Biochemist: The target is an acyl carrier protein from unclassified Betaproteobacteria, possibly just one domain, and the binder is a nanobody, numbered sequentially along its chain.

Target: MANELQQKIQRFILENYLFTDDPAALSPDESLLKQGIVDSTGMMQIIAFIEEELGVPVADEEMIPENLESVNKIVRFALSKLQTA

Starting nanobody: QVQLQESGGGLVQPGGSLRLSCAASGLTSSPNRMSWYRQAPGKERELVATTAYSVDITQYADSVKGRFTISRDNAKNTVSLQMNSLKPEDTAVYYCNLIIVRSRVYDDYWGQGTQVTVSS

The two are predicted to dock like this:
């Protein structure tokens, strides 16, 4: 369940921002912004991807590093949105 | 227009089972999430179960885990809730909810509700 979501998010980032299908190119704990993997536009595209995959809205005030900085943080945040619906 | 129709509610004794069903019509796109909520008299509406369409992720309220099972038939745009081991505290109006997200536009649809009463 959560593993499937992690794999989809990781693949989305690998394909669109790292241009590879190699999972070793992206650690699920590394910072997407500090490592220069994505910029602010890229984070918005990741957010839109999550909104469509789970049918959950992400508010502007939720777009913070604590929620979005790494693949693992994004997965944890996305799953929490399903519980608070 | 999008319409949701719940069915399967009724009166049942404690320990019994019911299966709720929700059929969606008028859809112009596939749903992103389908859910069941319930509202008991004098209480706020609460999430019971939810399932995402694109990933196999299902969440349940703690109070129903192990007793209730949500399932969906994406070809028929139908979601069901199997409710086993029912308790008097499960008494409520149960609502089907459907979410469609398109280009960050979030559309939220609700059924009219079906009454579930658990009483001897």
């Amino acid at each position: 369940m959560a593993n499937e979501l992690q794999q989809k998010i990781q693949r989305f980032i690998l394909e669109n921002y790292l241009f590879t299908d190699d999972p070793a190119a992206l650690s699920p704990d590394e910072s997407l912004l500090k490592q220069g993997i994505v910029d602010s536009t890229g984070m918005m595209q990741i957010i839109a991807f999550i909104e469509e995959e789970l049918g959950v809205p992400v508010a502007d005030e939720e777009m913070i590093p604590e929620n979005l900085e790494s693949v693992n943080k994004i997965v944890r945040f996305a799953l929490s949105k399903l519980q608070t619906a | 227009q999008v319409q949701l129709q719940e069915s399967g509610g009724g009166l049942v004794q404690p320990g019994g089972s019911l299966r709720l069903s929700c059929a969606a019509s008028g859809l112009t796109s596939s749903p992103n999430r389908m859910s069941w909520y319930r509202q008991a008299p004098g209480k706020e509406r609460e999430l019971v179960a939810t399932t995402a369409y694109s990933v196999d992720i299902t969440q349940y309220a703690d109070s129903v885990k192990g007793r209730f099972t949500i399932s969906r038939d994406n070809a028929k745009n139908t979601v069901s809730l199997q409710m086993n081991s029912l308790k008097p505290e499960d008494t409520a109006v149960y609502y089907c909810n459907l979410i469609i997200v398109r280009s960050r536009v979030y559309d939220d649809y609700w059924g009219q509700g079906t009454q579930v009463t658990v009483s001897s």

Where does it sit?

Structural biologist: Across helices and neighboring loops. The target offers acidic E51, E52 and E53, a turn through L54, G55, V56 and P57, and hydrophobic M1, L5, L79 and L82. All structures and binding effects here are computed, and none has been tested experimentally. Each variant is compared with the template, the best design so far, and only improvements carry forward.

Biochemist: Take I99V+S103Y, in the binder's CDR3. I99 rests on target G55, and S103 grazes E52. What is the predicted effect on binding?

Structural biologist: Improvement. V99 keeps G55, while Y103 packs against A48 and hydrogen-bonds to E52 through its backbone. The ring probably covers helix surface beyond serine's reach, though either mutation could contribute. Both enter the template.

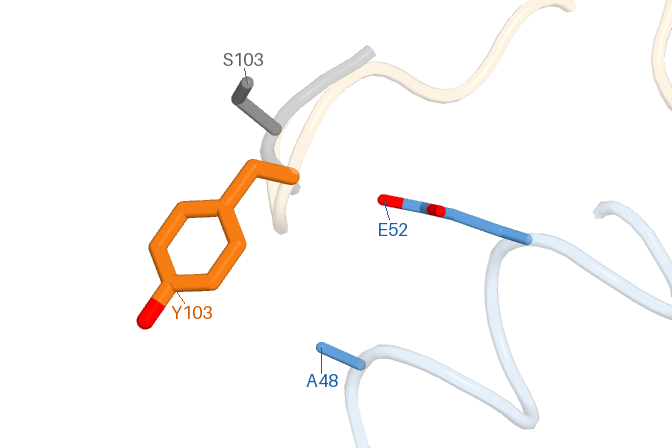
S103Y beside target A48 and E52, with the old side chain gray, the new orange and target residues blue. The close-ups each come from a single predicted structure, whose polar contacts are dashed; the text follows the consensus of the predictions, so the two can differ.

Biochemist: In CDR2, A52 touches target L54, and Y53 has no stable partner. Is A52P+Y53F expected to enhance or reduce affinity?

Structural biologist: Expected to enhance it greatly. P52 contacts both L54 and L82, although binder Q59 loses a hydrogen bond to Q83. Proline may fill a hydrophobic gap and stiffen the loop; F53 makes no lasting contact but could act indirectly. Both are kept.

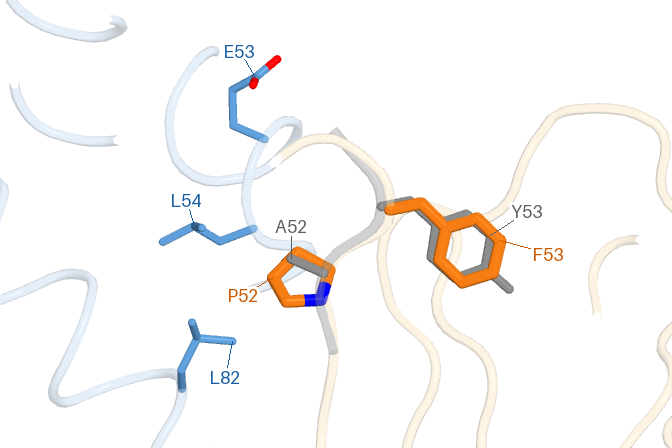
A52P+Y53F near target E53, L54 and L82.

Biochemist: Binder N32, in CDR1, hydrogen-bonds to target E52's backbone. S54 packs on E53, and its backbone bonds to K8. Does N32K+S54G improve predicted binding?

Structural biologist: No, it becomes much worse. K32 only brushes E52 through G55, and G54 keeps K8 but loses E53. Nearby acids apparently don't let lysine make up for a well-placed hydrogen bond.

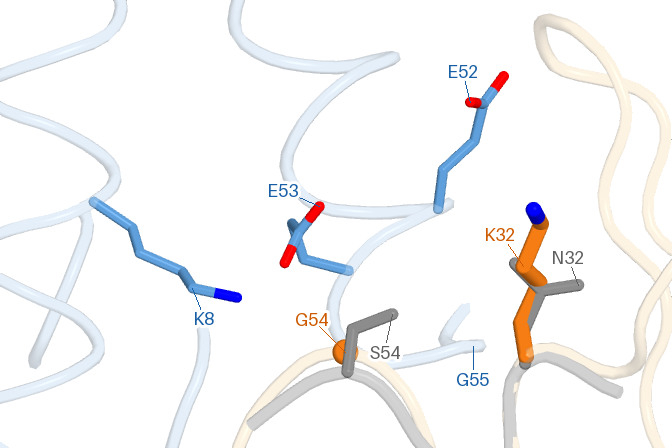
N32K+S54G near target K8, E52, E53 and G55.

Biochemist: Binder R33 lies against target L54 and G55, hydrogen-bonding to both backbones. T50 touches L82, and D56's backbone bonds to E4. Is modelled binding worse or better with R33Y+T50S+D56A?

Structural biologist: Far worse, with no reliable placement of the nanobody. Arginine suits exposed carbonyls, so its loss is one suspect among the three.

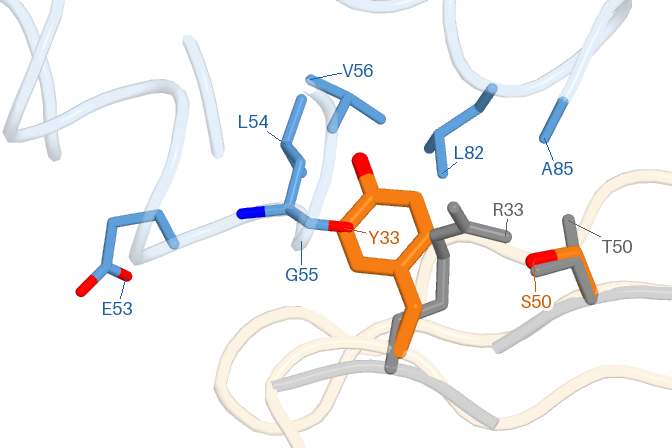
R33Y+T50S overlaid on the template's pose, near target L54, G55 and L82.

Biochemist: Next is I57F+V101L+R102Y. Binder I57 nestles among target M1, L5, L79 and L82; V101 touches E51, E52 and G55; R102 skims E52. The predicted consequence, briefly?

Structural biologist: Steep decline. F57 adds A2, L54 and A78, but L101 loses G55, Y102 finds no steady partner, and Y103 leaves A48. Wider contact in CDR2 may not compensate for a disturbed CDR3.

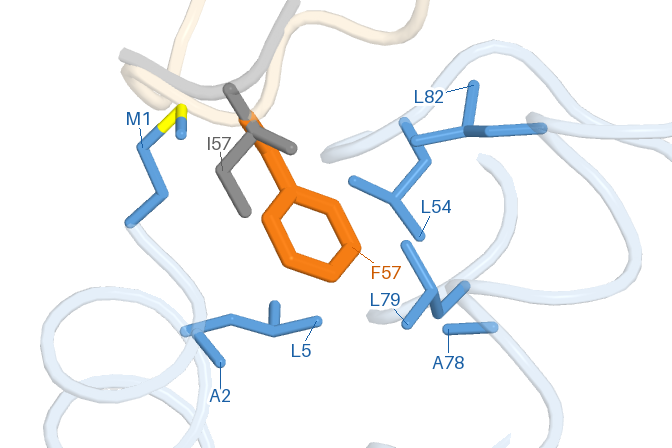
I57F among target M1, L5, L54, L79 and L82.

Biochemist: R33Y+S54Y changes the binder's contacts with target L54 and G55, and with K8 and E53. Should affinity rise or fall?

Structural biologist: It is expected to fall sharply, and the docking becomes uncertain. Two rings may fit poorly where arginine and a small serine meet the target.

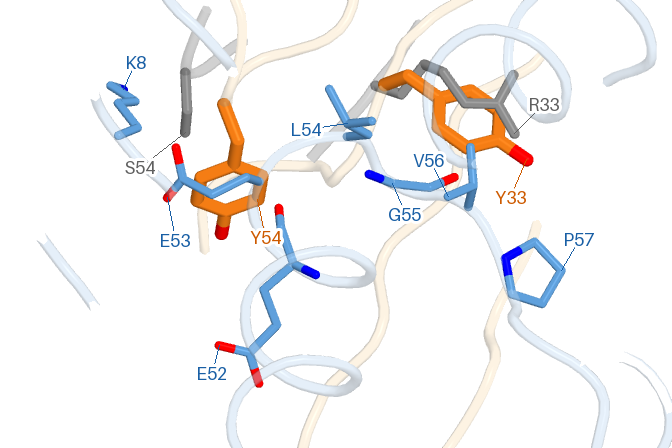
R33Y+S54Y overlaid on the template's pose, near target K8, E53, L54 and G55.

Biochemist: Binder D56 bonds to target E4, V99 touches G55, and Y103 meets A48 and E52. Does D56T+V99L+Y103G help in the model?

Structural biologist: No, it hurts badly, leaving no dependable pose. Glycine removes the ring and may loosen CDR3, but the other mutations could share responsibility.

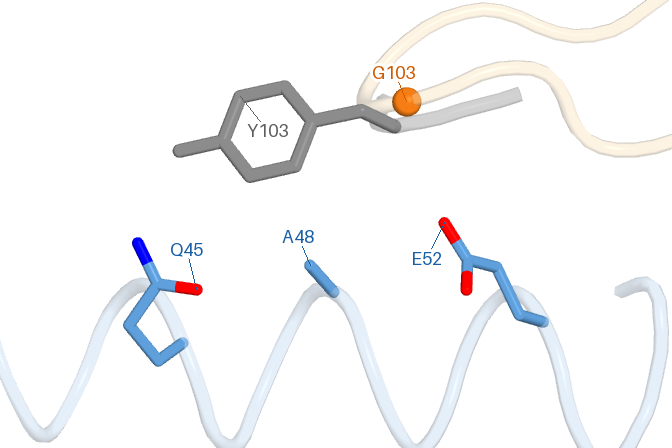
Y103G overlaid on the template's pose, near target Q45, A48 and E52.

Biochemist: T50E+V99L replaces binder residues touching target L82 and G55, respectively. Is predicted binding worse or better?

Structural biologist: Much worse. L99 retains G55, but E50 merely grazes A85. Binder Y106 gains E51, while P52 loses L82, V101 loses G55, and R33 loses its L54 hydrogen bond. A charge beside hydrophobic L82 plausibly shifts the interface.

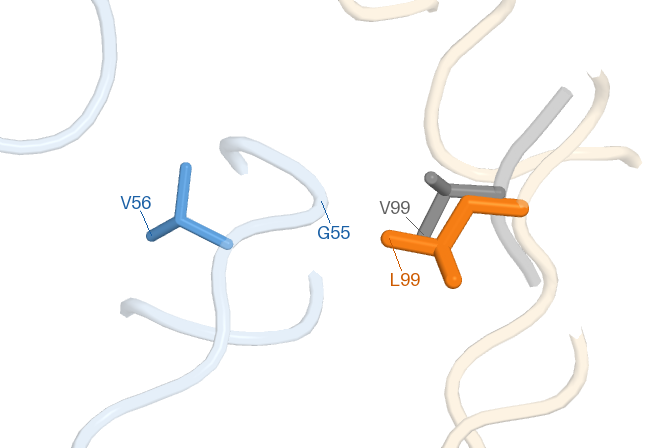
V99L beside target G55 and V56.

Biochemist: Binder R33 holds target L54 and G55, and P52 sits against L54 and L82. How would you sum up the prediction for R33Q+P52M?

Structural biologist: Major decline. Q33 keeps only the L54 hydrogen bond. M52 touches both leucines, but I57 loses L79, and Y106's new bonds to E51 and V56 don't rescue it. Glutamine seems an incomplete substitute, and proline's rigidity may be missed.

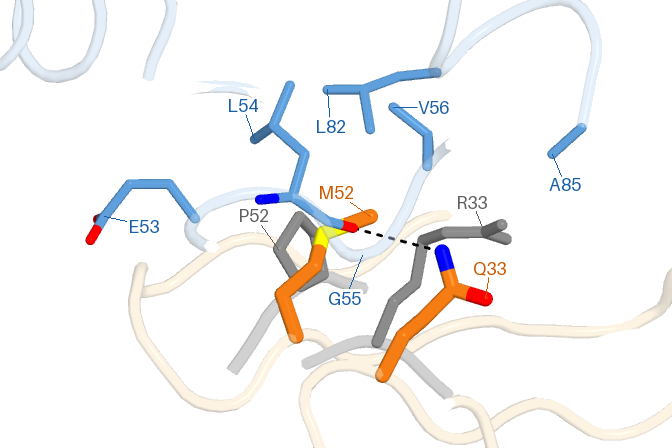
R33Q+P52M near target L54, G55 and L82.

Biochemist: R33E+Y106N alters that same arginine and a binder tyrosine lying on target V56 and P57. Is it expected to strengthen or weaken binding?

Structural biologist: To weaken it greatly; no convincing complex emerges. Glutamate cannot donate hydrogen bonds to carbonyls and may be repelled by this acidic face, while asparagine offers less packing surface.

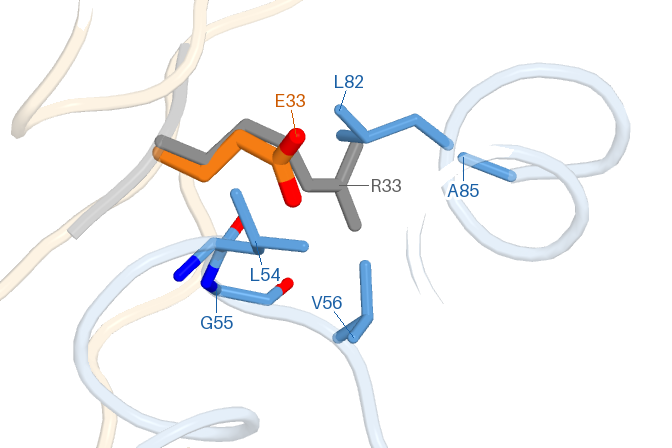
R33E overlaid on the template's pose, near target L54, G55 and V56.

Biochemist: Binder N32 bonds to target E52's backbone, and S54 meets K8 and E53. Does N32R+S54A improve computed binding?

Structural biologist: No, it is far worse, and the orientation is unresolved. This again pairs a long cation with loss of serine's hydroxyl, so either could be responsible.

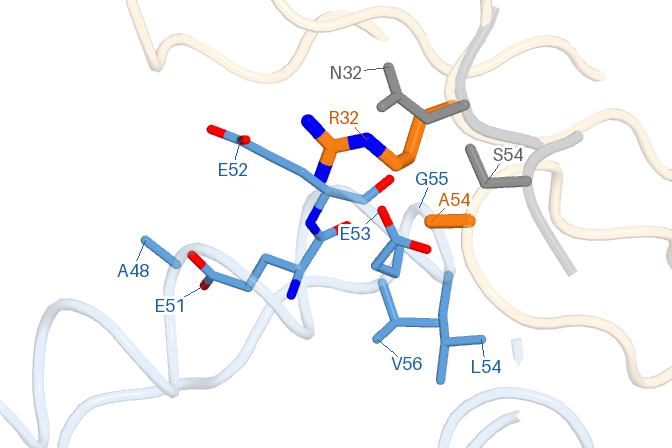
N32R+S54A overlaid on the template's pose, near target E51, E52 and E53.

Biochemist: Binder V55 touches target E4 and K8, and I57 contacts M1, L5, L79 and L82. Is modelled binding worse or better with V55I+I57V?

Structural biologist: Neither; it is about unchanged, so the template stays. I55 touches E4 and L5, while V57 keeps only M1 and L82. Binder S54 now hydrogen-bonds to E53, and D56 loses its E4 bond. The gains and losses may cancel.

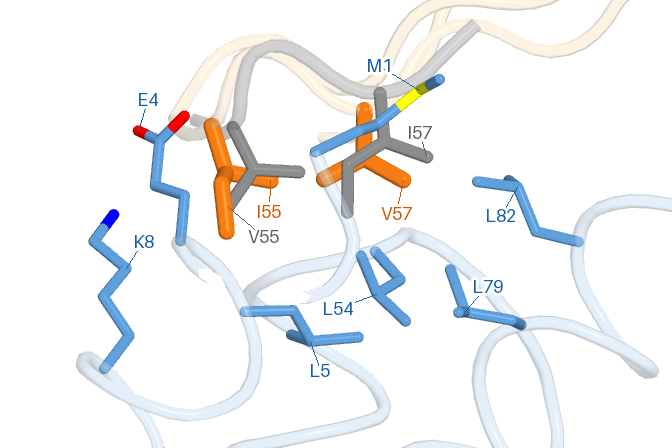
V55I+I57V among target M1, E4, L5, K8 and L82.

Biochemist: R102G+Y103S changes binder R102, which just reaches target E52, and Y103, which contacts A48 and E52. Your short verdict from the model?

Structural biologist: Severe decline, without a trustworthy pose. The starting design docked with serine at 103, so added flexibility from G102 may compound the ring's loss.

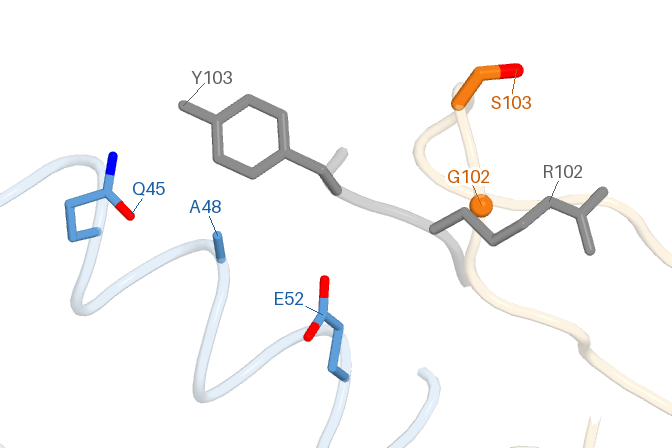
R102G+Y103S overlaid on the template's pose, near target Q45, A48 and E52.

Biochemist: Binder R33 contacts target L54 and G55; V101 touches E51, E52 and G55; Y103 meets A48 and E52. Is R33L+V101I+Y103F expected to enhance or reduce affinity?

Structural biologist: To reduce it heavily, and the model cannot settle on a placement. Leucine's side chain can't form arginine's hydrogen bonds, a likelier cause than the two conservative swaps.

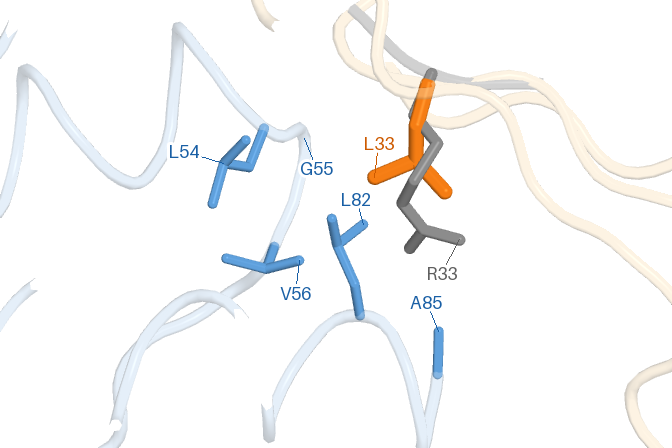
R33L overlaid on the template's pose, near target L54, G55 and V56.

Biochemist: Binder R104 packs on target A48 and E51, salt-bridges E51 and bonds to V58's backbone. P52 touches L54 and L82, and Y103 touches A48 and E52. Does P52I+Y103K+R104N improve predicted binding?

Structural biologist: No, it gets much worse. I52 keeps both leucines, but I57 loses L82, K103 has no stable contact, and N104 scarcely reaches A48. Losing both the ring and the salt bridge probably weakens CDR3's hold.

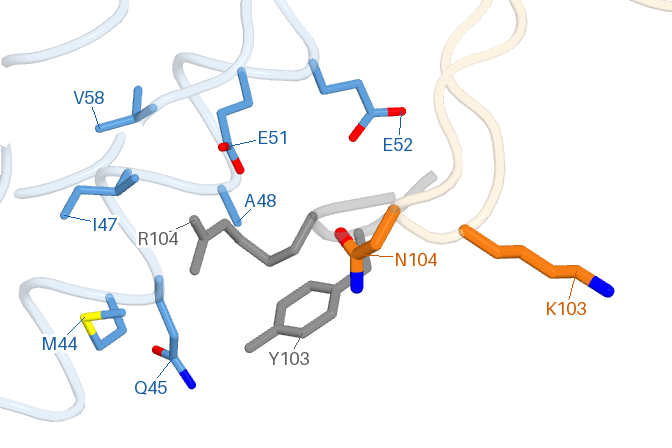
Y103K+R104N near target A48, E51, E52 and V58.

Biochemist: I57F+Y103T alters the binder's contacts with target M1, L5, L79 and L82, and with A48 and E52. Worse or better, by prediction?

Structural biologist: Far worse. F57 loses L5, and T103 only skims E52. Phenylalanine may be too bulky here, but both variants carrying it also lose the A48 contact from position 103.

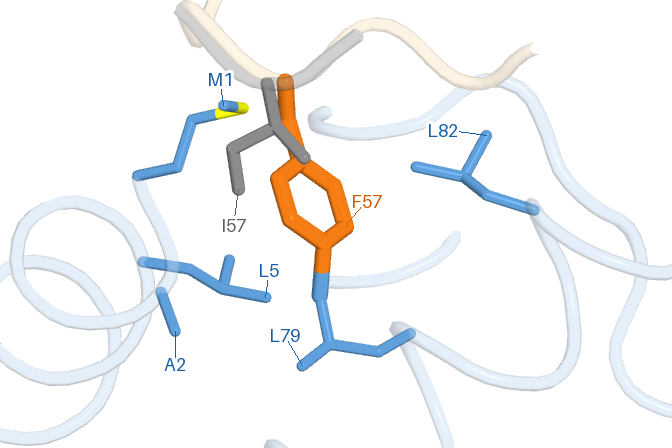
I57F among target M1, L5, L79 and L82.

Biochemist: Consider R33Y+S54P, where the binder meets target L54 and G55, and K8 and E53. The computed effect, in brief?

Structural biologist: Large decline, with no credible docking. Beyond the loss of arginine, proline could distort the backbone that bonds to K8.

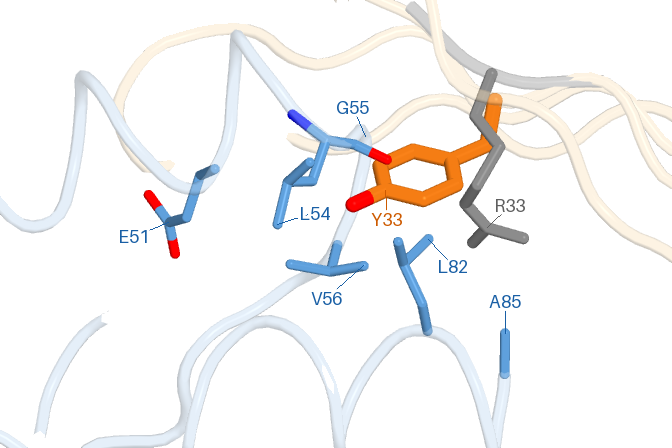
R33Y overlaid on the template's pose, near target L54, G55 and V56.

Biochemist: Binder R33 holds target L54 and G55, V55 touches E4 and K8, and Y106 covers V56 and P57. Would R33H+V55Y+Y106F be expected to raise or lower affinity?

Structural biologist: To lower it substantially, and the pose is indeterminate. Histidine probably lacks arginine's reach, and tyrosine at 55 may crowd the helix.

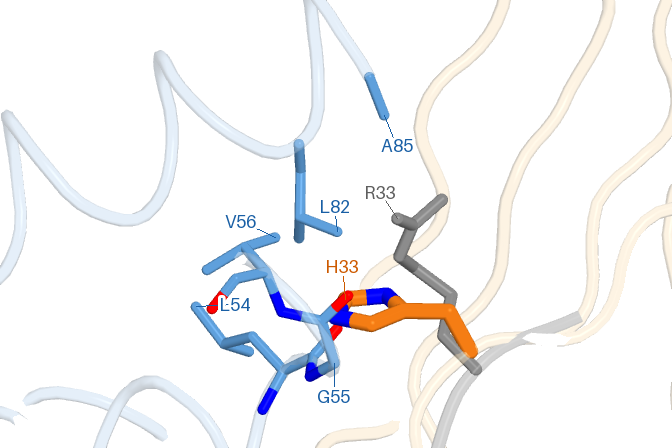
R33H overlaid on the template's pose, near target L54, G55 and V56.

Biochemist: Binder Q59 touches target L82 and Q83, V101 touches E51, E52 and G55, and D107 has no steady partner. Does Q59A+V101I+D107S improve predicted binding?

Structural biologist: Yes, and all three are kept. A59 retains both contacts. I101 trades E52 for V56 and P57, while Y106 releases V56. S107 stays unengaged but removes negative charge facing an acidic partner. Better hydrophobic packing by I101 is plausible, though unisolated, and would suggest that its earlier setback came from the accompanying mutations.

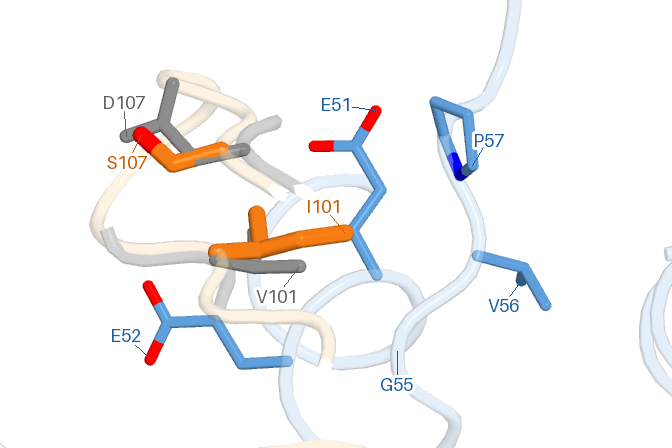
V101I+D107S near target E51, G55, V56 and P57.

Biochemist: Which design is best overall?

Structural biologist: That one, combining A52P+Y53F+Q59A+I99V+V101I+S103Y+D107S. It has a confidently modelled interface and is predicted to bind far better than the start.

Final nanobody: QVQLQESGGGLVQPGGSLRLSCAASGLTSSPNRMSWYRQAPGKERELVATTPFSVDITAYADSVKGRFTISRDNAKNTVSLQMNSLKPEDTAVYYCNLVIIRYRVYSDYWGQGTQVTVSS

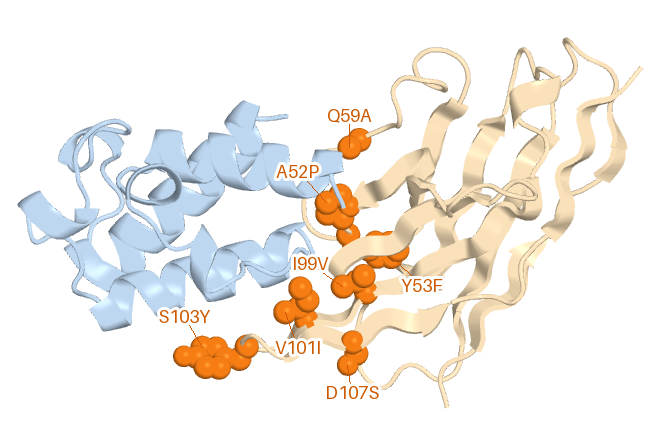
The final complex, with the target pale blue, the binder pale orange and changed side chains as orange spheres.

Biochemist: So what does this target want from a binder?

Structural biologist: The predictions favor hydrogen bonds to its exposed backbone, flanked by compact hydrophobic packing. Binder N32 bonds to target E52, R33 to G55, and R104 to V58 while also salt-bridging E51. P52 and a branched aliphatic residue at 57 suit the leucine-rich patch around L82, with a small serine at 54 beside E53. In CDR3, they favor V99 and I101 over the G55 turn, Y103 by E52, and Y106 on P57.

They disfavor replacing R33 or Y103, long cations at 32, an acid at 50, phenylalanine at 57 and leucine at 99. Every variant combines mutations, so these preferences remain inferences.